The target was a STAS/SEC14 domain-containing protein from Pseudoalteromonas.

Target sequence: MKPHGISIGLSRVKSTFFIHIRAFGTLHHDDYEYMIPTIESALSEVKEPHLNVLIDITELDGWTMNAAWDDFKFGMKHRREFDKVAVICSLRWQKGVAQVSNWFMPGEIQSFDNHHDALVWLESQ

Starting minibinder sequence: SEVELLARREERRNGRLILVVVLRARRADGTVTQWTPLFITDGGDSPAEIEAWVEEHRRRAAAQ

A model of the two together, with the target as the first chain:
């Protein structure tokens, strides 16, 4: 089996926390029981109720959708308001942007083809 | 940028290898990001394959 998974980064820029997520390979519904605790551990130190997210799906090959993934978005322990979500993807990943919107239910969501433009947008008004 | 490996844990569960690493990346502008990659594979990977994945993700964190 090819490796698959997620990588979660937490950075502070001045006084603001940014959550960085990379997803790669093919995500299987059976793997969410390992992903959820990793997400919860990474977010355990963040107390802010409003968050911005940069998510890179450029290396995501796909995912198997099922009830477990729907439960995942509803079962996230650290539910927050995600004000802005920037999605880094290729144009072929239009359905991926819709899925990210379902996961985070963001106030604003926009896609980009590079990290720099995404960060500029995340920092804007 | 500079990347430091802070922690590494391997577990075998349900016929799978689960690998978690913690990386700290420091960029020239002073930004520090702590990454927690989670990898899931089958249990048949060789030690060399596992090391290649760790090194690849160190390299990716550096390229931020």
């Amino acid at each position: 089996m090819k490796p698959h998974g997620i990588s979660i980064g937490l950075s502070r820029v001045k006084s603001t926390f940014f959550i960085h997520i990379r997803a790669f390979g093919t995500l299987h519904h059976d793997d969410y029981e390992y992903m959820i605790p990793t997400i919860e551990s990474a977010l355990s130190e963040v107390k802010e109720p409003h968050l911005n997210v940069l998510i890179d799906i450029t290396e995501l090959d796909g995912w198997t959708m099922n009830a477990a993934w729907d439960d995942f978005k509803f079962g996230m322990k650290h539910r927050r308001e995600f004000d802005k979500v920037a999605v880094i993807c290729s144009l072929r990943w239009q359905k991926g942007v819709a899925q990210v919107s379902n996961w985070f239910m963001p106030g604003e969501i926009q896609s980009f083809d590079n990290h720099h433009d995404a960060l500029v947008w995340l920092e804007s008004q | 940028s500079e990347v430091e490996l802070l922690a590494r844990r391997e577990e075998r569960r349900n016929g799978r290898l689960i690998l978690v690493v913690v990386l700290r990346a420091r960029r020239a502008d002073g930004t520090v990001t702590q990454w927690t990659p989670l990898f899931i594979t089958d249990g048949g990977d060789s030690p060399a394959e596992i090391e290649a994945w760790v090194e690849e993700h160190r390299r990716r964190a550096a390229a931020q």

All structures and binding effects here are model predictions, and experiments might show something different.

## Step 1: R16W

Predicted affinity fell sharply with R16W, in the binder's second strand. The arginine had formed a salt bridge with target D31, whereas the variant could not be placed reliably on the target. Losing that charge pairing was a plausible cause. The starting design remained the current lead.

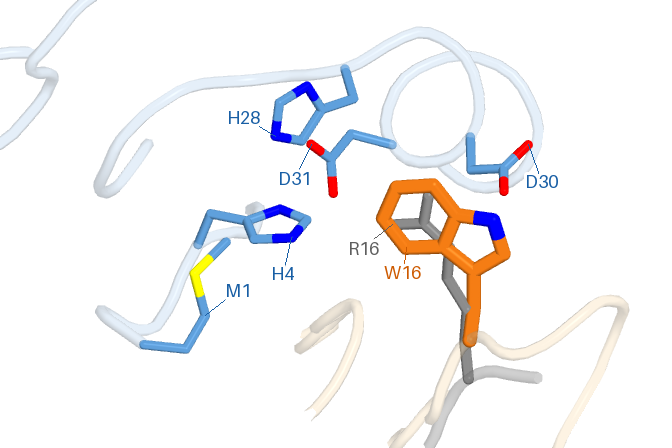
R16W with target M1, H4, H28, D30 and D31, showing the old side chain in gray, the new in orange and target residues in blue. Throughout, dashed lines are the polar contacts of just the one model drawn; only those that persist from model to model count as bonds in the text.

## Step 2: A61Q

The helix mutation A61Q was expected to compromise binding severely and was discarded. The alanine had made no stable target contact, yet the variant had no dependable binding mode. The contacts did not explain the loss.

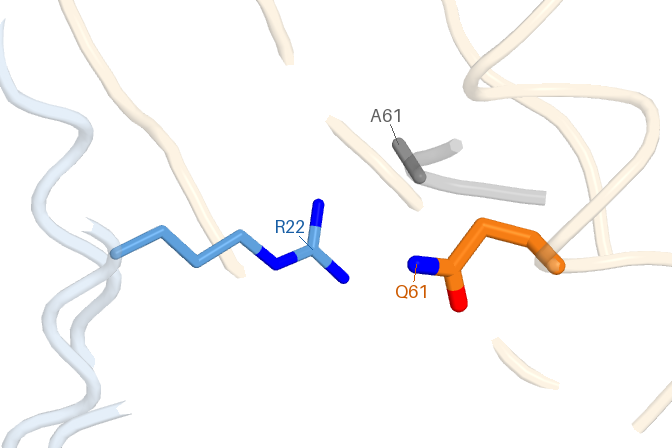
A61Q laid onto the earlier design's pose, with target R22.

## Step 3: I40N

The I40N variant, altered in the third strand, was predicted to bind far less tightly than the current lead and was dropped. Isoleucine had paired its backbone with target H4 and rested against target H4, D31 and Y34. The variant's placement was uncertain, but polar asparagine probably replaced that nonpolar packing poorly.

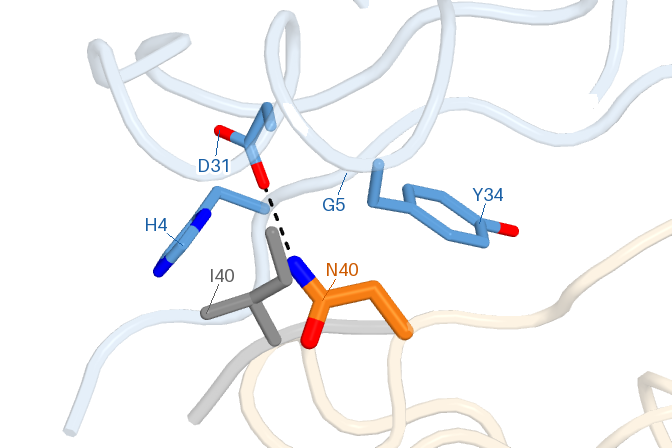
I40N with target H4, G5, D31 and Y34.

## Step 4: W53F

With the helix mutation W53F, modelled binding dropped steeply, and the current lead stood. Tryptophan had lain against target P3, while phenylalanine gave no convincing complex. Prolines often stack on aromatic rings, and the smaller ring may have offered too little surface.

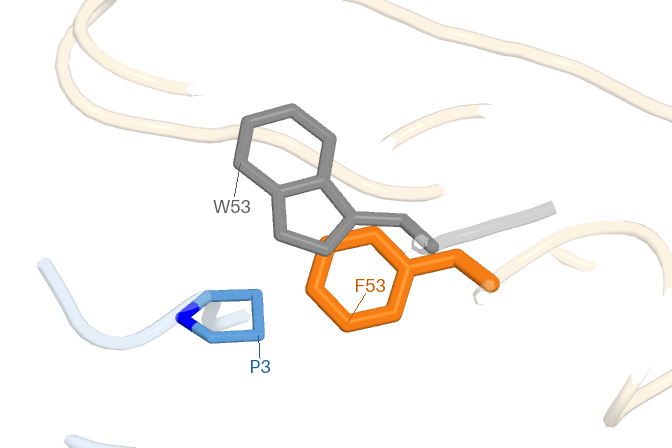
W53F with target P3.

## Step 5: R13V and W35T

The predicted interaction lost strength with R13V and W35T, and neither was kept. R13, in the binder's first strand, had touched target Y34, and W35, in the third, had covered target S7, I8, G9, H20 and R22. The variant could not be positioned with confidence. Both replacements were shorter and probably gave up packing, but their effects could not be separated.

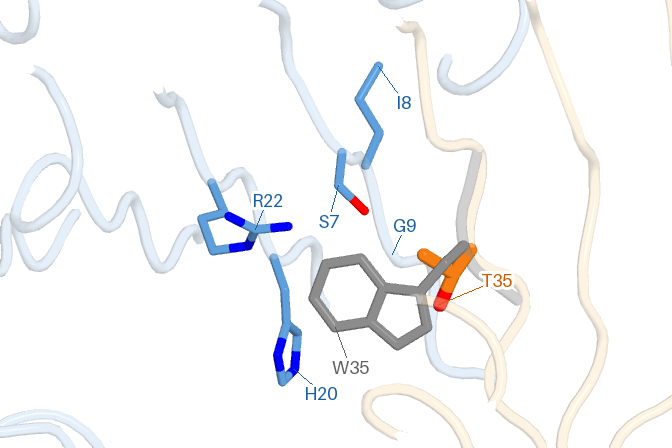
W35T with target S7, I8, G9, H20 and R22.

## Step 6: T36L and L38H

Together, the third-strand mutations T36L and L38H were expected to impair binding greatly and were rejected. Binder T36 and L38 had made backbone hydrogen bonds to target I8 and I6, respectively, with the leucine nestled among target I6, Y34, M35 and T38. No reliable complex emerged. Polar histidine may have suited that largely nonpolar patch badly, although T36L could also have contributed.

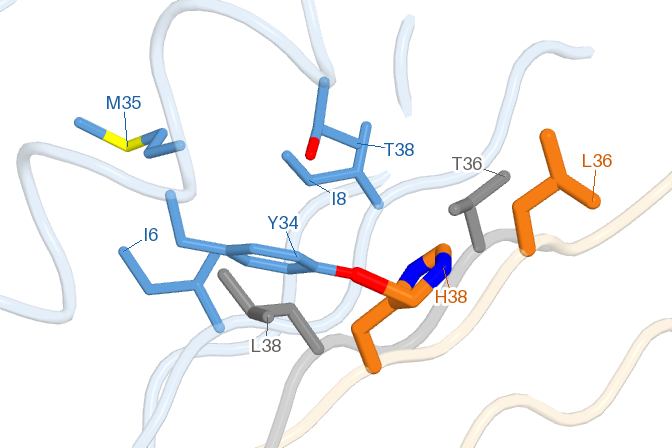
L38H and T36L with target I6, I8, Y34, M35 and T38.

## Step 7: P37T and E56D

The variant carrying P37T and E56D was predicted to bind more tightly and became the current lead. In the third strand, proline had merely touched target S7. Threonine kept that contact, hydrogen-bonded to the serine and reached target F24. It also generally suits a strand better than proline does. Helix position 56 made no steady contact before or after, so P37T was the likelier contributor, though it was not tested alone.

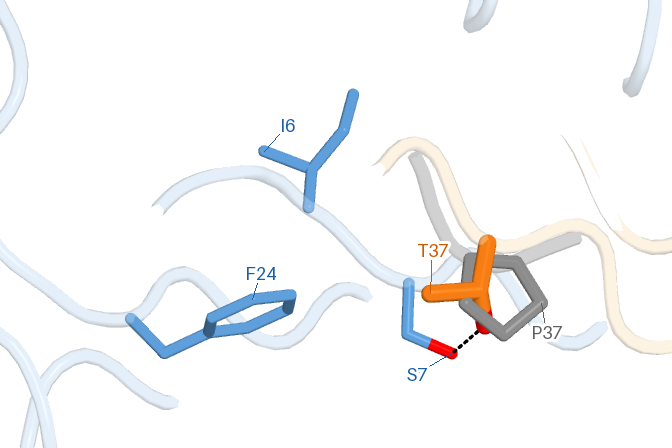
P37T with target I6, S7 and F24.

## Step 8: W53K

With W53K in the helix, computed binding went down, so tryptophan stayed. Lysine still touched target P3. Elsewhere the binder gained contacts with target R12, V13 and A42, while its R60 lost contact with target R22. As with phenylalanine, the result suggested that tryptophan's broad ring was hard to replace.

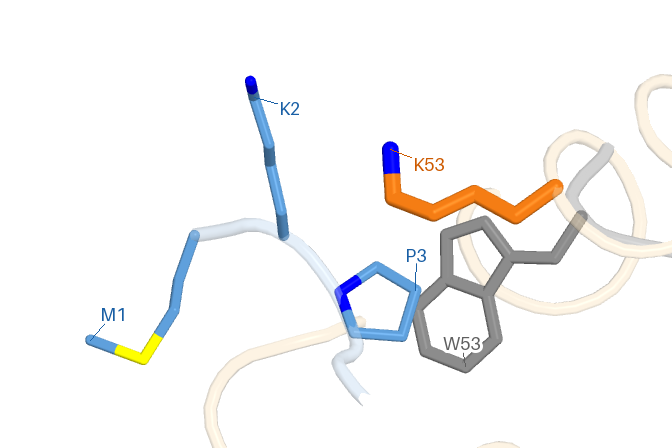
W53K with target M1, K2 and P3.

## Step 9: T36V

The predicted interaction kept about the same strength with T36V, which was not adopted. Valine preserved the third strand's backbone bond to target I8 and added contact with target A42. Binder R13 gained a salt bridge to target E33, while binder L38 lost packing against target I6. Since valine and threonine are similar in shape, the hydroxyl appeared dispensable.

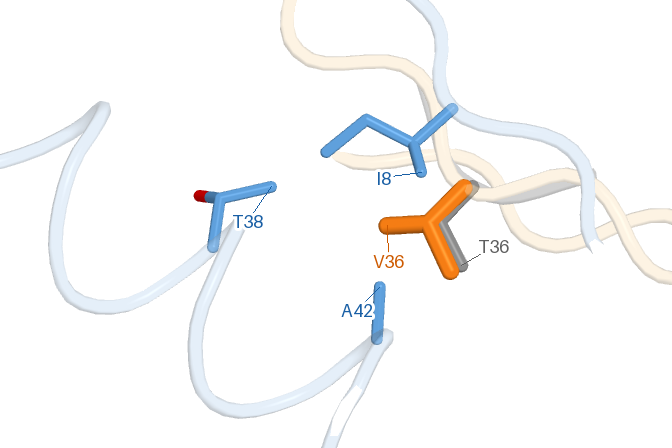
T36V with target I8, T38 and A42.

## Step 10: Q34L and T37Y

Predicted affinity fell heavily with the third-strand mutations Q34L and T37Y, and both were discarded. Leucine retained the backbone bond to target L10. Tyrosine still touched target S7 but lost the hydrogen bond to it and the contact with target F24. Binder F39 also left target P3. These losses apparently outweighed a new salt bridge from binder R13 to target E33.

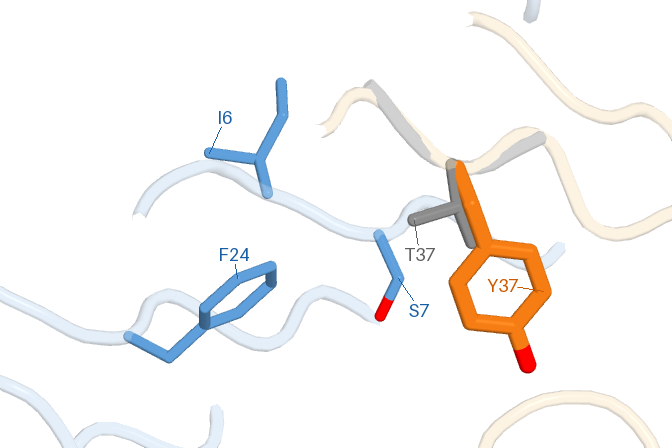
T37Y with target I6, S7 and F24.

## Step 11: N14I

N14I, in the loop after the first strand, was expected to improve binding and joined the current lead. The asparagine had hydrogen-bonded to target E33 and Y34 in the starting design, but by now it had no persistent contact, and isoleucine made none either. Neighbouring binder R13 gained a hydrogen bond to target Y34, suggesting an indirect effect through the loop's shape.

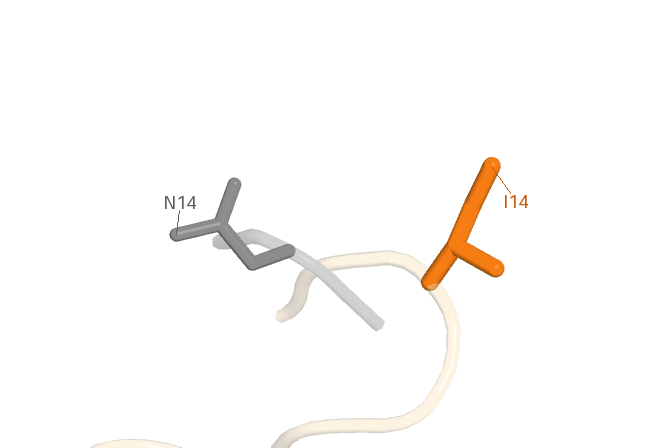
N14I, with the old binder laid onto the new pose and no target residue close enough to draw.

## Step 12: I40W

The I40W variant was predicted to bind much less tightly than the current lead and was set aside. Tryptophan kept the third strand's backbone pairing with target H4, reached target G5, L27 and M35, and hydrogen-bonded to target D31. However, isoleucine's additional backbone hydrogen bond to target H4 disappeared. Despite its wider reach, the bulky ring may have strained the fit.

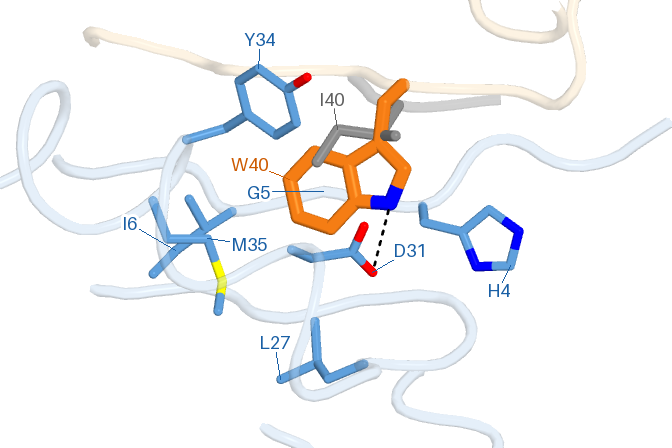
I40W with target H4, G5, I6, L27, D31, Y34 and M35.

## Step 13: I18V and L38F

With I18V in the second strand and L38F in the third, modelled binding dropped sharply, and neither was retained. Valine still touched target Y34, and phenylalanine kept leucine's partners, target I6, Y34, M35 and T38. Binder T36 gained contact with target T38, while binder T33 lost contact with target L10. These modest shifts did not account for so large a loss.

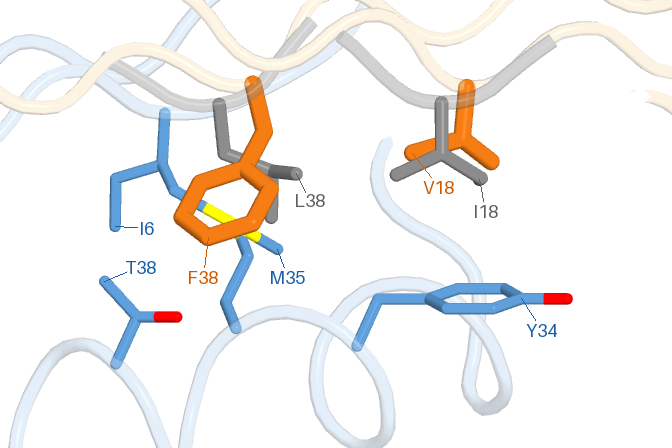
L38F and I18V with target I6, Y34, M35 and T38.

## Step 14: V32I and T41I

The predicted interaction weakened greatly with V32I and T41I, at opposite ends of the third strand, and the pair was dropped. Binder position 32 grazed target L10 and S11, and afterwards R12 too, while position 41 lost its faint contact with target M1 and P3. Binder I14 reached target E33, but binder R13, T33 and T37 lost interactions with target Y34, L10 and F24, respectively. The disturbance therefore seemed to spread along the interface.

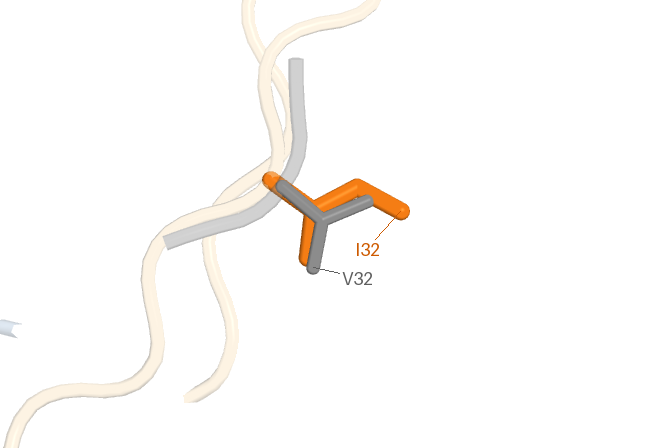
V32I, with no target residue close enough to draw.

## Step 15: W35E

W35E was expected to compromise binding severely and was rejected. The third-strand tryptophan had lain across target I8, G9 and H20, whereas the glutamate variant had no trustworthy placement. A flat ring can cover the backbone exposed at a glycine, which a smaller, charged side chain probably could not do well.

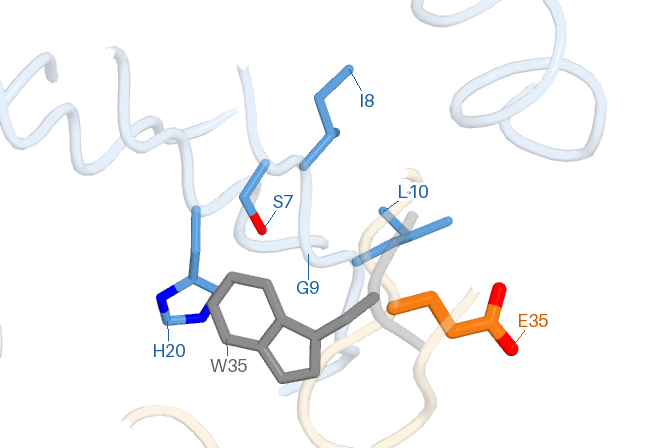
W35E laid onto the earlier design's pose, with target S7, I8, G9, L10 and H20.

## Step 16: T37Y

The single T37Y variant was predicted to bind far less tightly, so threonine stayed in the third strand. It had hydrogen-bonded to target S7 and touched target F24, while tyrosine left the binding mode unresolved. T37Y was thus damaging even without Q34L, perhaps because its ring carried the hydroxyl too far from the backbone.

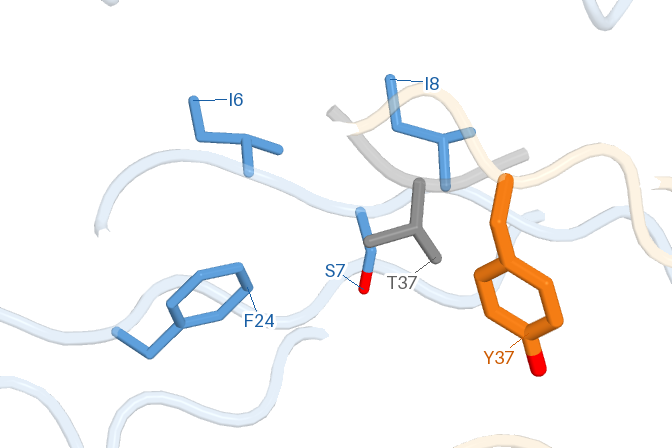
T37Y with target I6, S7, I8 and F24.

## Step 17: L38S

With L38S in the third strand, computed binding declined, and leucine was kept. Serine preserved the backbone bond to target I6 but lost the packing against target Y34, M35 and T38. Among other shifts, the salt bridge from binder R16 moved from target D31 to D30. Serine was probably too small and polar to cover this patch.

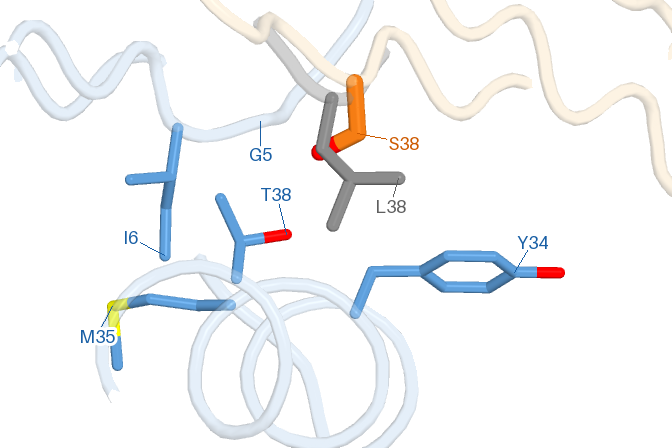
L38S with target G5, I6, Y34, M35 and T38.

## Step 18: D45P

The predicted interaction gained strength with D45P, in the loop before the helix, and this variant became the current lead. Aspartate had hydrogen-bonded to the backbone of target M1. Proline rested against that methionine instead, and binder E49 and W53 gained hydrogen bonds to its backbone. The rigid ring may have organised the loop and helix around the target's N-terminus.

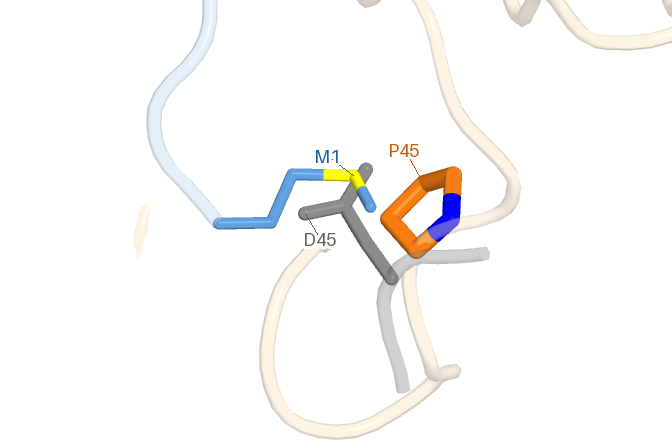
D45P with target M1.

## Step 19: E49W

Predicted affinity went down with the helix mutation E49W, which was not kept. Tryptophan still touched target M1 but lost glutamate's hydrogen bond to its backbone. New packing of binder R13 against target Y34 and binder W53 against target M1 apparently did not compensate for the missing hydrogen-bond acceptor.

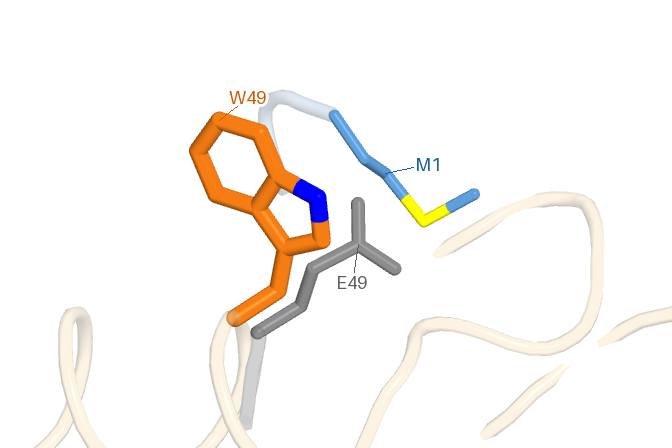
E49W with target M1.

## The final design

The best design carried N14I, P37T, D45P and E56D, and its predicted binding was far better than that of the starting design.

Final sequence: SEVELLARREERRIGRLILVVVLRARRADGTVTQWTTLFITDGGPSPAEIEAWVEDHRRRAAAQ

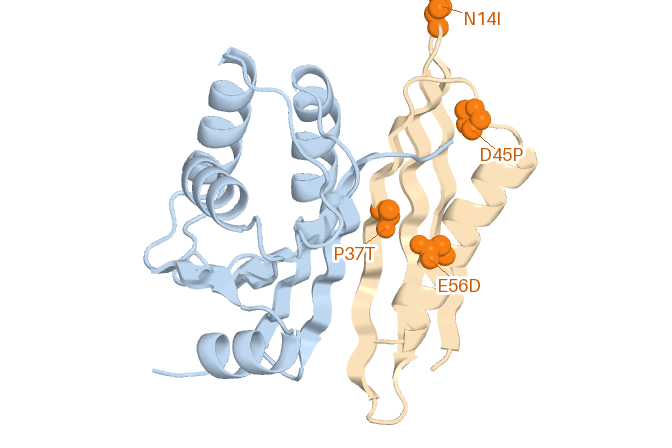
The final complex, with the target in pale blue, the binder in pale orange and side chains that differ from the start as orange spheres.

The predictions favored a binder whose third strand paired with the target's backbone, joining binder positions 34, 36, 38 and 40 to target L10, I8, I6 and H4. Along that strand they favored a broad aromatic ring at 35 over target G9, a small hydroxyl-bearing residue at 37 beside target S7, and medium-sized aliphatic side chains at 38 and 40 against the target helix around Y34. Position 36 accepted threonine or valine. Around target M1 and P3, they favored proline at binder position 45, a hydrogen-bond acceptor at 49 and tryptophan at 53. Isoleucine at binder position 14 seemed to help indirectly.

The predictions argued against small or charged residues at binder position 35, tyrosine at 37, polar or bulky aromatic residues at 38 and 40, and tryptophan in place of the charges at 16 and 49. They also disfavored phenylalanine or lysine at 53, and glutamine at 61, even though the alanine there made no steady contact with the target.